Biochemist: The target is a bacterial plasmid partition protein-like protein, ParB.

Target sequence: MAHTLAVANQKGGVGKTSTTFHLAGAAARRGLRTLVIDADPQGNLTSSLGPADLAADSVGLADALSPNTDETLSDVIVQTEWEGVDLVPTTGTTLAAVQQEIASLSLGREHVMRQRLEQLGDTYELVLIDCPPSLDALSINAFTAASEVVVVTHADKYAGEGLIKLAGTMSQVRQFCARPDLRIAGIIFNAYDPNVKEQAHWYREINAAAEQMEIPVVHPPVPKRITLVECTFSGTRLDLSRDRRAADLVPIFDRHLRTLHPAS

Starting nanobody binder: EVQLVESGGGLVQPGGSLTLSCAASGSIFSRYPMAWYRQAPGKKRELVAGIYRGGKTVYMDSVKGRFTISRDNAKNSVYLQMNSLRAEDTAVYYCAAILKRGGGSDTYWGQGTLVTVSS

Modelled complex:
């Protein structure tokens, strides 16, 4: 089984997809055979990481998860421009409908994604799942399939409540989805500016809460930089950006991946 | 090859509005992510707004809510509607088409159109 990380947020707009994108770049730099799964119905990761010629109606995650199709993950995987990094894309609007189909199953509805991933065997060393922002059937499937969950958040007053809610959902997954071993691998703070007093305050408060909950914090926090946005828009790996300031950001994500997926 | 021709730049008062247009040549326009970048004097060229082939958009924080990027694939055109303009929006604006290559990207640039926001 691949080491599978579900990248999740407590609320939308905290940079979950950007984090997944740049962690995939770190995986490519390490030469890891990596699969990235776009499990967000909005398809933002596919827009950033997908190949330029991907059809707007391409088969993808929805087709591989639907009980009404025979597609497998192997049937829907596409290669990205990044050597060693493959993608299960999400295009169009079908993943939201398939989420409802999964939610309506009488048996095994929480295990659909896990069963599909098991069919890949040892093809990949690392799997990154870009989770939807909601805590519903698709997120439950991602958590159940994952080895661990990575939480992406901002350092703000809402992050603490969101972390508690996510931890509650994970407790239910441990208890009711046959995953007593599921844990949070770490919290990544995104778009952090230590010179903003409110962010510095909440960064300390959330670190303290995470310590009490025995949840690791992944260091260093990711700074707020337009270069990160530019790279996700253009689909550019940070180390291959023509913007010299991108080079300073590469070590951050390399360290994040080393923490989350230690060298063997 | 893709050729990009911007138009619609000019002088405008603070609080005013302006629409930039970019006409692209080539039959594969609908396959490229398109963007507007700007370069103020002494500063680096930076992303202002981007639009994916499927219509999803990205904006820098300083223009969000004031600028709107759109595309018309039938006309091979991309637009930037700029409202509530400020002096700091003064720059040369460039239309860009993004082509992913080998983990990086190549950018096809237009020649630029100057926007000046001044009393």
């Amino acid at each position: 089984m691949a080491h599978t990380l579900a990248v999740a947020n407590q609320k939308g707009g905290v940079g979950k997809t950007s984090t997944t994108f740049h962690l995939a770049g770190a995986a490519a730099r390490r030469g890891l055979r990596t699969l990235v799964i776009d499990a967000d119905p909005q398809g933002n990761l596919t827009s950033s990481l997908g190949p330029a010629d991907l059809a707007a109606d391409s088969v993808g995650l929805a087709d591989a998860l639907s009980p009404n199709t025979d597609e497998t993950l192997s049937d829907v995987i596409v290669q990205t421009e990044w050597e060693g990094v493959d993608l299960v894309p999400t295009t169009g609007t079908t993943l939201a409908a398939v989420q409802q189909e999964i939610a309506s199953l009488s048996l095994g509805r929480e295990h659909v994604m896990r069963q599909r991933l098991e069919q890949l065997g040892d093809t990949y060393e690392l799997v990154l799942i870009d989770c939807p922002p909601s805590l519903d059937a698709l997120s439950i499937n991602a958590f159940t399939a994952a080895s661990e969950v990575v939480v992406v958040t901002h350092a703000d007053k809402y992050a603490g409540e969101g972390l508690i809610k996510l931890a509650g959902t994970m407790s239910q997954v441990r208890q009711f989805c046959a995953r007593p071993d599921l844990r949070i691998a770490g919290i990544i703070f995104n778009a952090y500016d230590p010179n903003v007093k409110e962010q510095a305050h909440w960064y300390r408060e959330i670190n303290a809460a995470a310590e009490q909950m025995e949840i690791p914090v992944v260091h260093p926090p990711v700074p707020k930089r337009i270069t990160l946005v530019e790279c996700t828009f253009s689909g550019t790996r940070l180390d291959l950006s023509r913007d010299r300031r991108a080079a300073d950001l590469v070590p951050i994500f390399d360290r994040h991946l080393r923490t989350l997926h230690p060298a063997s | 090859e893709v050729q990009l021709v911007e138009s619609g730049g000019g002088l405008v008062q603070p609080g005013g509005s302006l629409t930039l247009s970019c006409a692209a040549s080539g039959s594969i326009f609908s396959r490229y992510p398109m963007a507007w970048y700007r370069q103020a004097p002494g500063k680096k060229r930076e992303l202002v707004a981007g639009i994916y082939r499927g219509g999803k958009t990205v904006y820098m924080d300083s223009v969000k809510g004031r600028f709107t990027i759109s595309r018309d694939n039938a006309k091979n055109s991309v637009y930037l509607q700029m409202n509530s303009l400020r002096a700091e929006d003064t720059a040369v604006y460039y239309c860009a088409a993004i082509l992913k290559r080998g983990g990086g990207s190549d950018t096809y640039w237009g020649q630029g159109t100057l926007v000046t926001v001044s009393s």

Structural biologist: All structures and binding outcomes here are computed predictions, not measurements.

Biochemist: Summarise the binding consequence of the first trial, G to Y at binder position 102.

Structural biologist: Greatly reduced binding is predicted. This CDR3 position keeps its backbone hydrogen bond to target E81, so the contacts don't explain the loss. The loop may need glycine's flexibility. The starting design remains the parent, our best so far.

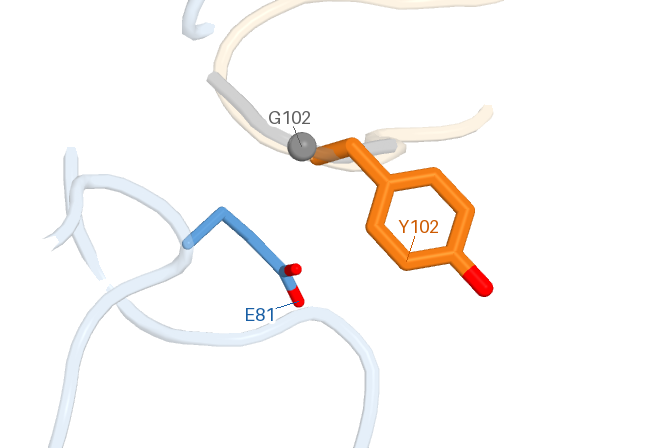
G to Y at position 102 near target E81, with the old side chain gray, the new one orange and target residues blue. These views use one predicted model apiece and draw its polar contacts as dashes; the text counts only contacts that most of the models share.

Biochemist: Rate G to H at position 103 as positive, negative or null for affinity.

Structural biologist: Strongly negative, the prediction says. This CDR3 glycine forms a backbone-to-backbone hydrogen bond with target R237. With histidine, no reliable binding arrangement emerges, perhaps because the loop cannot accommodate the ring.

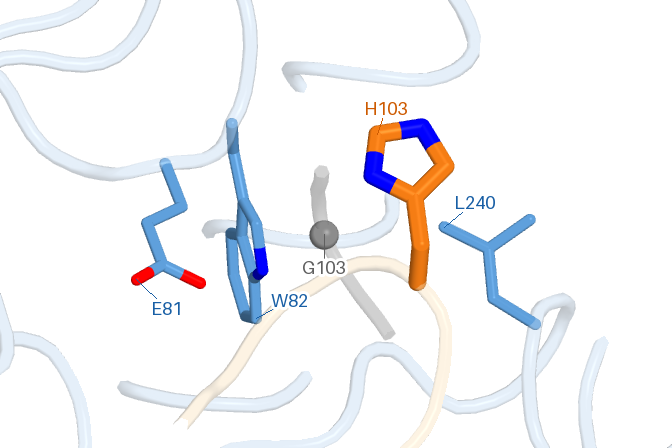
G to H at position 103, with target E81, W82 and L240.

Biochemist: Evaluate the effect of K to L at position 100.

Structural biologist: Predicted affinity falls sharply. The CDR3 lysine hydrogen-bonds to the backbone of target S48 and G50. Leucine's side chain cannot donate such bonds, which may be why the binder can no longer be placed with confidence.

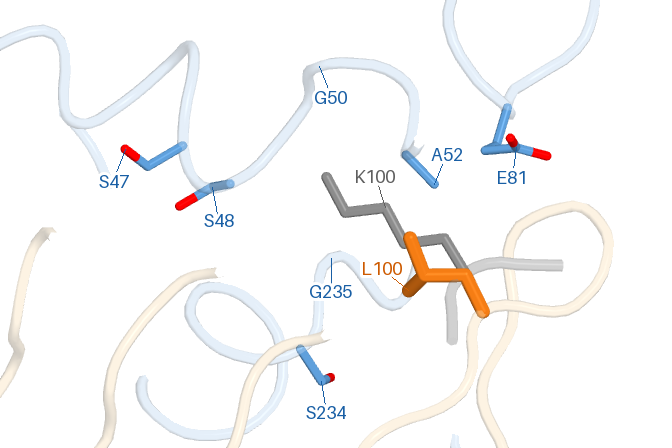
K to L at position 100, with target S48 and G50.

Biochemist: Will the target be bound less tightly after S to K at position 105?

Structural biologist: Yes, far less tightly, as modelled. This CDR3 serine hydrogen-bonds to target T236. A long, charged lysine probably suits that close contact poorly, though the variant's structure is too uncertain to tell.

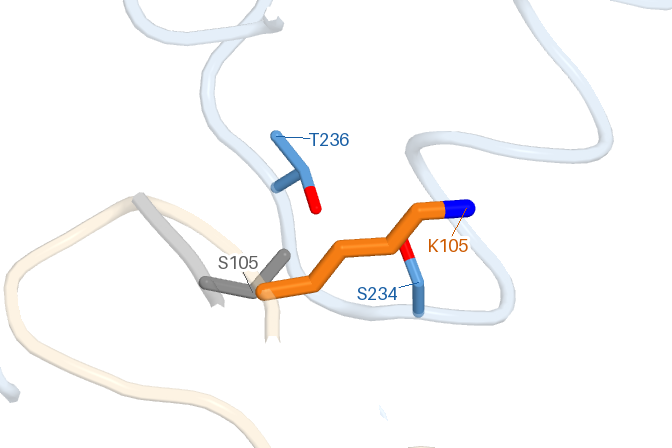
S to K at position 105, with target S234 and T236.

Biochemist: Is G to I at position 102 an upgrade or a downgrade?

Structural biologist: A large predicted downgrade. Isoleucine only grazes target E81, losing glycine's hydrogen bond, and binder G103 loses its bond to target R237. Together with the tyrosine result, this suggests that bulk here disturbs the loop.

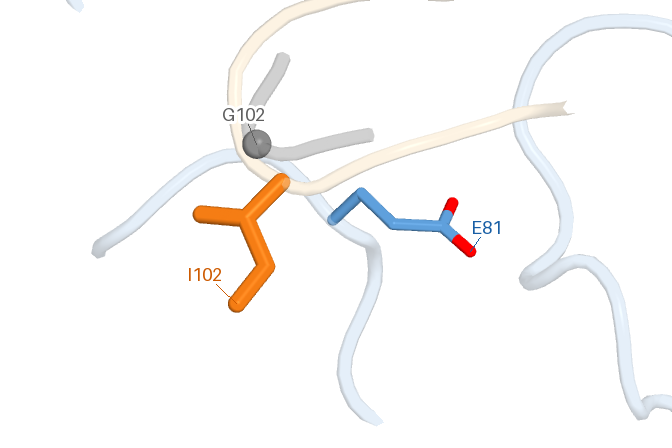
G to I at position 102, with target E81.

Biochemist: With Y to N at position 52 and K to R at position 100, is binding tighter than the parent's?

Structural biologist: No, it is predicted to be about as tight, so neither mutation is kept. In CDR2, asparagine still rests against target F233 but loses tyrosine's contacts with target S47 and S48. Arginine preserves lysine's hydrogen bonds and adds a salt bridge to target E81. Gains and losses may cancel.

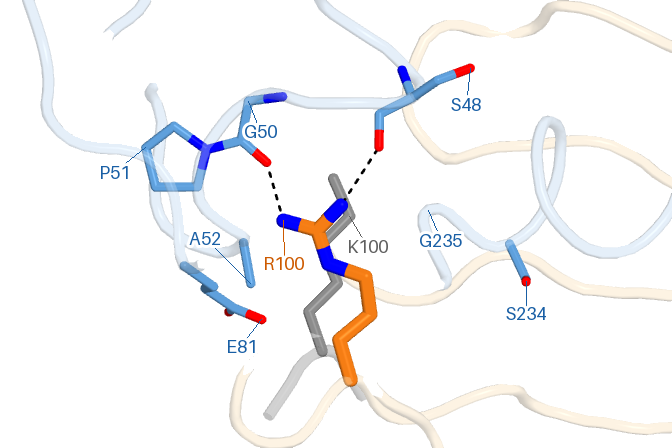
K to R at position 100, with target S48, G50 and E81.

Biochemist: What does P to N at position 33 mean for binding?

Structural biologist: Enhanced binding is predicted, and this becomes the parent. The CDR1 proline lies against target F233. Asparagine keeps that contact and adds a hydrogen bond to the same residue's backbone, a plausible source of the gain. Binder M60 also picks up target I226, while binder K100 adds contacts with target S47 and G235.

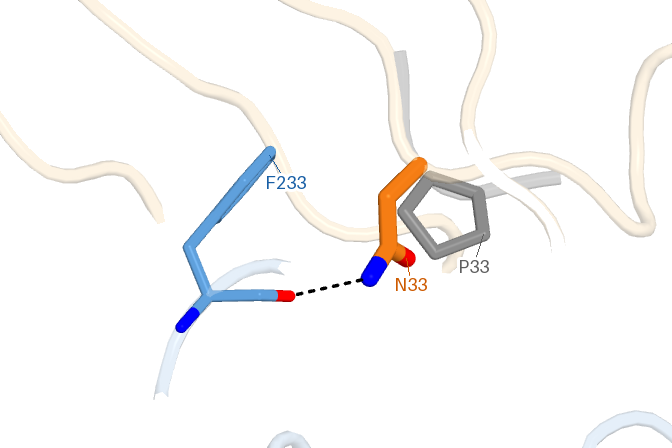
P to N at position 33, with target F233.

Biochemist: How do you rate Y to S at position 52 with K to Y at position 56?

Structural biologist: Negative for predicted affinity, so the parent stands. Serine hardly reaches target S47 and F233, which the tyrosine ring covers in the parent. Nearby in CDR2, the new tyrosine leans on target N44 but lacks lysine's hydrogen bond to the backbone of target Q42. Either mutation could be responsible.

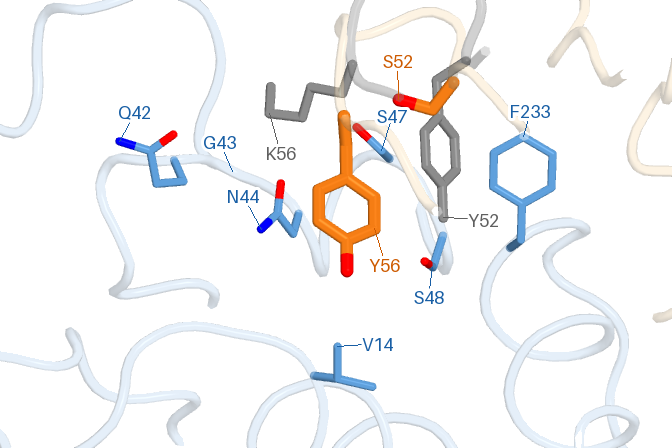
Y to S at position 52 and K to Y at position 56, with target Q42, N44, S47 and F233.

Biochemist: Evaluate K to F at position 100 with S to L at position 105.

Structural biologist: Computed affinity drops steeply. Neither hydrophobic side chain can replace the parent's hydrogen bonds, from lysine to the backbone of target S47, S48 and G50 and from serine to target T236. No dependable complex emerges, and the two effects can't be separated.

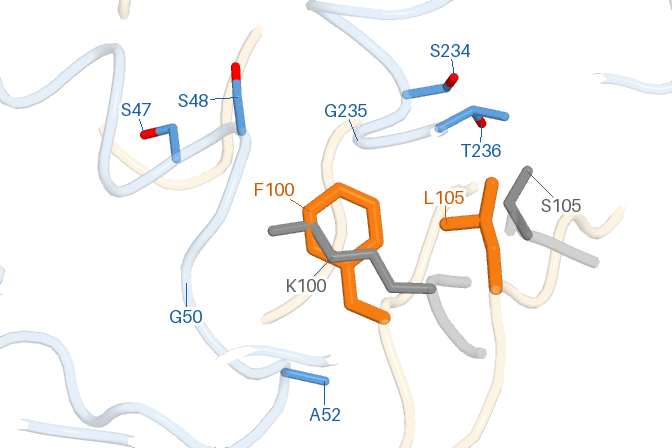
K to F at position 100 and S to L at position 105, with target S47, S48, G50 and T236.

Biochemist: Will binding be looser after Y to F at position 52 and V to L at position 58?

Structural biologist: No, it is expected to be tighter, and both carry forward. Phenylalanine gives up the hydrogen bond to target S48 but stays against target S47 and F233. Leucine, also in CDR2, touches target F233 as valine does. A snugger hydrophobic fit is plausible, but neither mutation alone gets the credit.

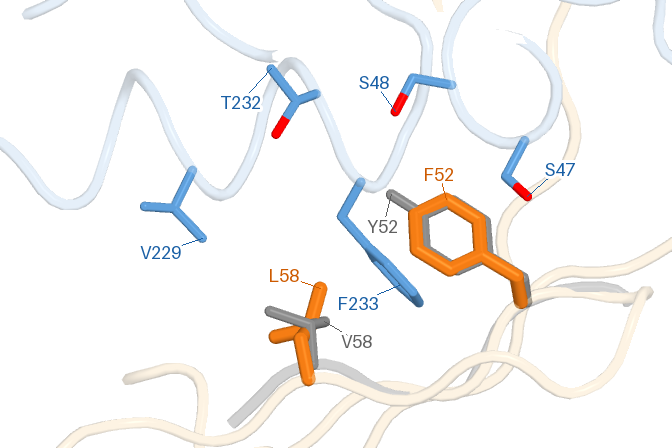
Y to F at position 52 and V to L at position 58, with target S47, S48 and F233.

Biochemist: Is G to D at position 54 an upgrade or a downgrade?

Structural biologist: A predicted upgrade, and the new parent. This CDR2 glycine has no consistent contact, whereas aspartate accepts a hydrogen bond from target S47. Binder K56 now bonds to that serine too, and binder R53 settles against target A52. This polar network probably helps.

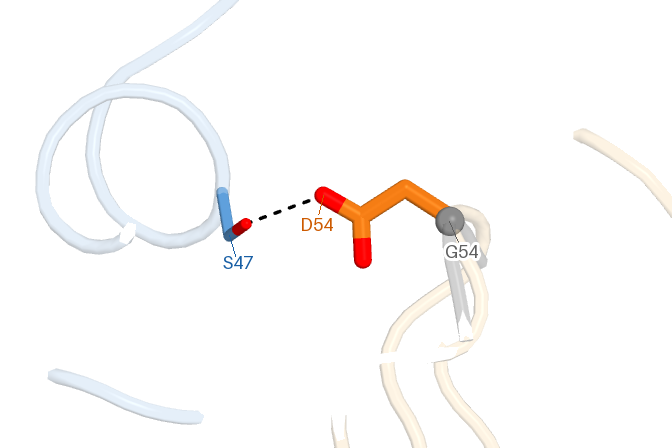
G to D at position 54, with target S47.

Biochemist: Does G to N at position 103 give tighter binding than the parent's?

Structural biologist: No, weaker in the prediction, so glycine stays. Asparagine retains the backbone bond to target R237 and adds packing against target W82 and L240. However, binder K100 loses its bond to target S47, and binder K44 sits near the like-charged target R245. As with histidine, a side chain here may unsettle the loop.

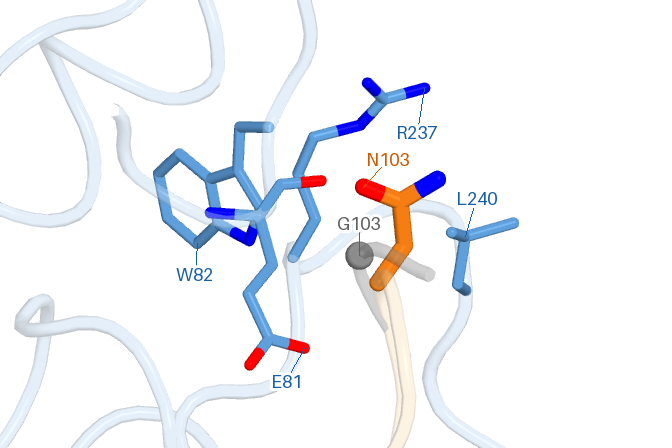
G to N at position 103, with target W82, R237 and L240.

Biochemist: Summarise the consequence of L to I at position 58.

Structural biologist: Predicted binding is essentially unaltered, and leucine stays. Both isomers offer a similar hydrophobic surface to target F233, so the branch point seems to matter little.

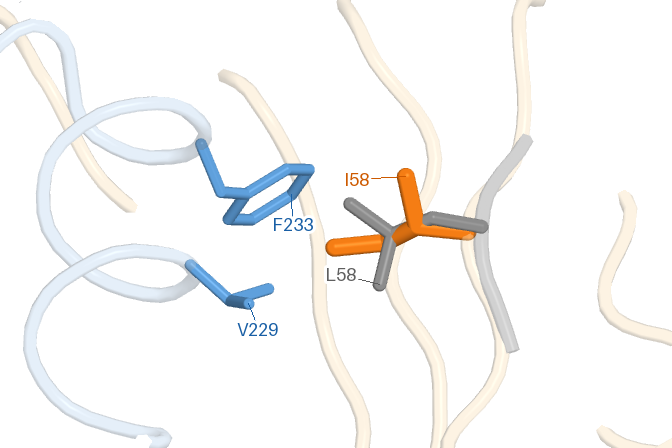
L to I at position 58, with target V229 and F233.

Biochemist: Rate A to F at position 35 for affinity.

Structural biologist: Strongly negative, as computed. Either residue at this CDR1 position touches target F233, but with phenylalanine, binder N33 and I98 lose their packing against it. The larger ring probably crowds a pocket that alanine leaves open.

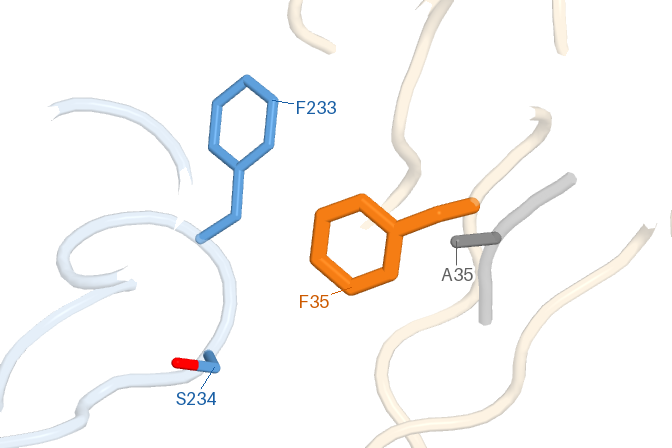
A to F at position 35, with target F233 and S234.

Biochemist: Evaluate R to K at position 31 with F to Y at position 52.

Structural biologist: There is no discernible effect on predicted affinity, so neither is kept. The CDR1 arginine only brushes target A52 and D53, and lysine makes no lasting contact. Tyrosine restores the hydrogen bond to target S48, without evident benefit in this pairing.

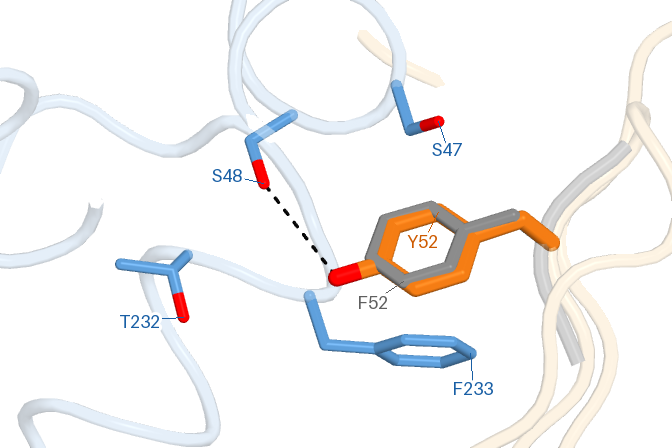
F to Y at position 52, with target S47, S48 and F233.

Biochemist: Will the target be bound less tightly after F to W at position 52?

Structural biologist: No, about equally tightly as modelled, and phenylalanine stays. Tryptophan keeps the packing against target S47 and F233 and adds hydrogen bonds to their backbone. Possibly offsetting this, binder R53 loses its packing against target A52, and binder K44 approaches target R245.

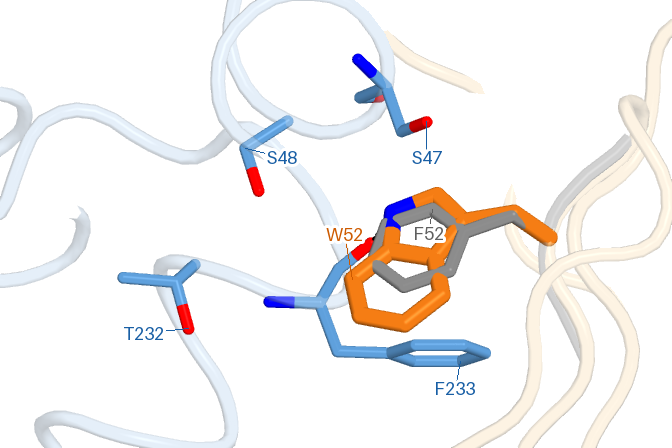
F to W at position 52, with target S47 and F233.

Biochemist: Which design ranks best overall?

Structural biologist: The one combining P to N at position 33, Y to F at position 52, G to D at position 54 and V to L at position 58. It is predicted to bind far better than the start, with a confidently modelled interface.

Its sequence: EVQLVESGGGLVQPGGSLTLSCAASGSIFSRYNMAWYRQAPGKKRELVAGIFRDGKTLYMDSVKGRFTISRDNAKNSVYLQMNSLRAEDTAVYYCAAILKRGGGSDTYWGQGTLVTVSS

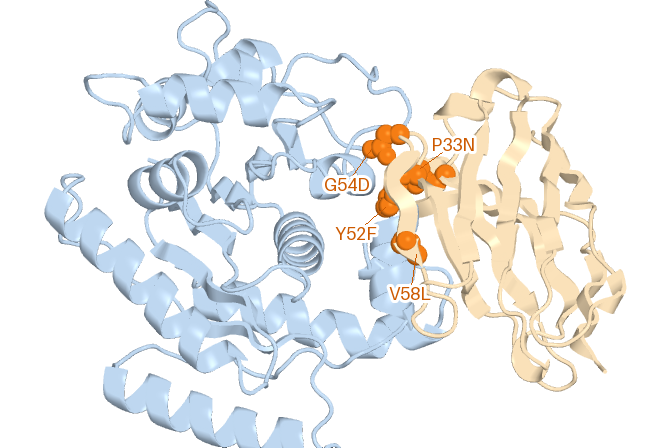
The whole final complex, target pale blue and binder pale orange, with side chains that differ from the start as orange spheres.

Biochemist: What does this target want from a binder?

Structural biologist: The predictions favor a pocket around target F233, lined by binder N33, A35, F52, L58 and I98. That means a hydrogen-bonding side chain at position 33, a small one at 35, an aromatic at 52, where phenylalanine, tyrosine and tryptophan look comparable, and leucine or isoleucine at 58.

Around the pocket, they favor polar contacts: binder D54 and K56 with target S47, a long, positive donor at binder position 100 for the target's backbone, and binder S105 with target T236. Binder D61 and D106 form salt bridges with target K224 and R242, though no trial tests them.

They argue against filling the pocket at position 35, putting hydrophobic residues at 100, lengthening the serine at 105, or replacing the glycines at 102 and 103, even when the replacement adds contacts.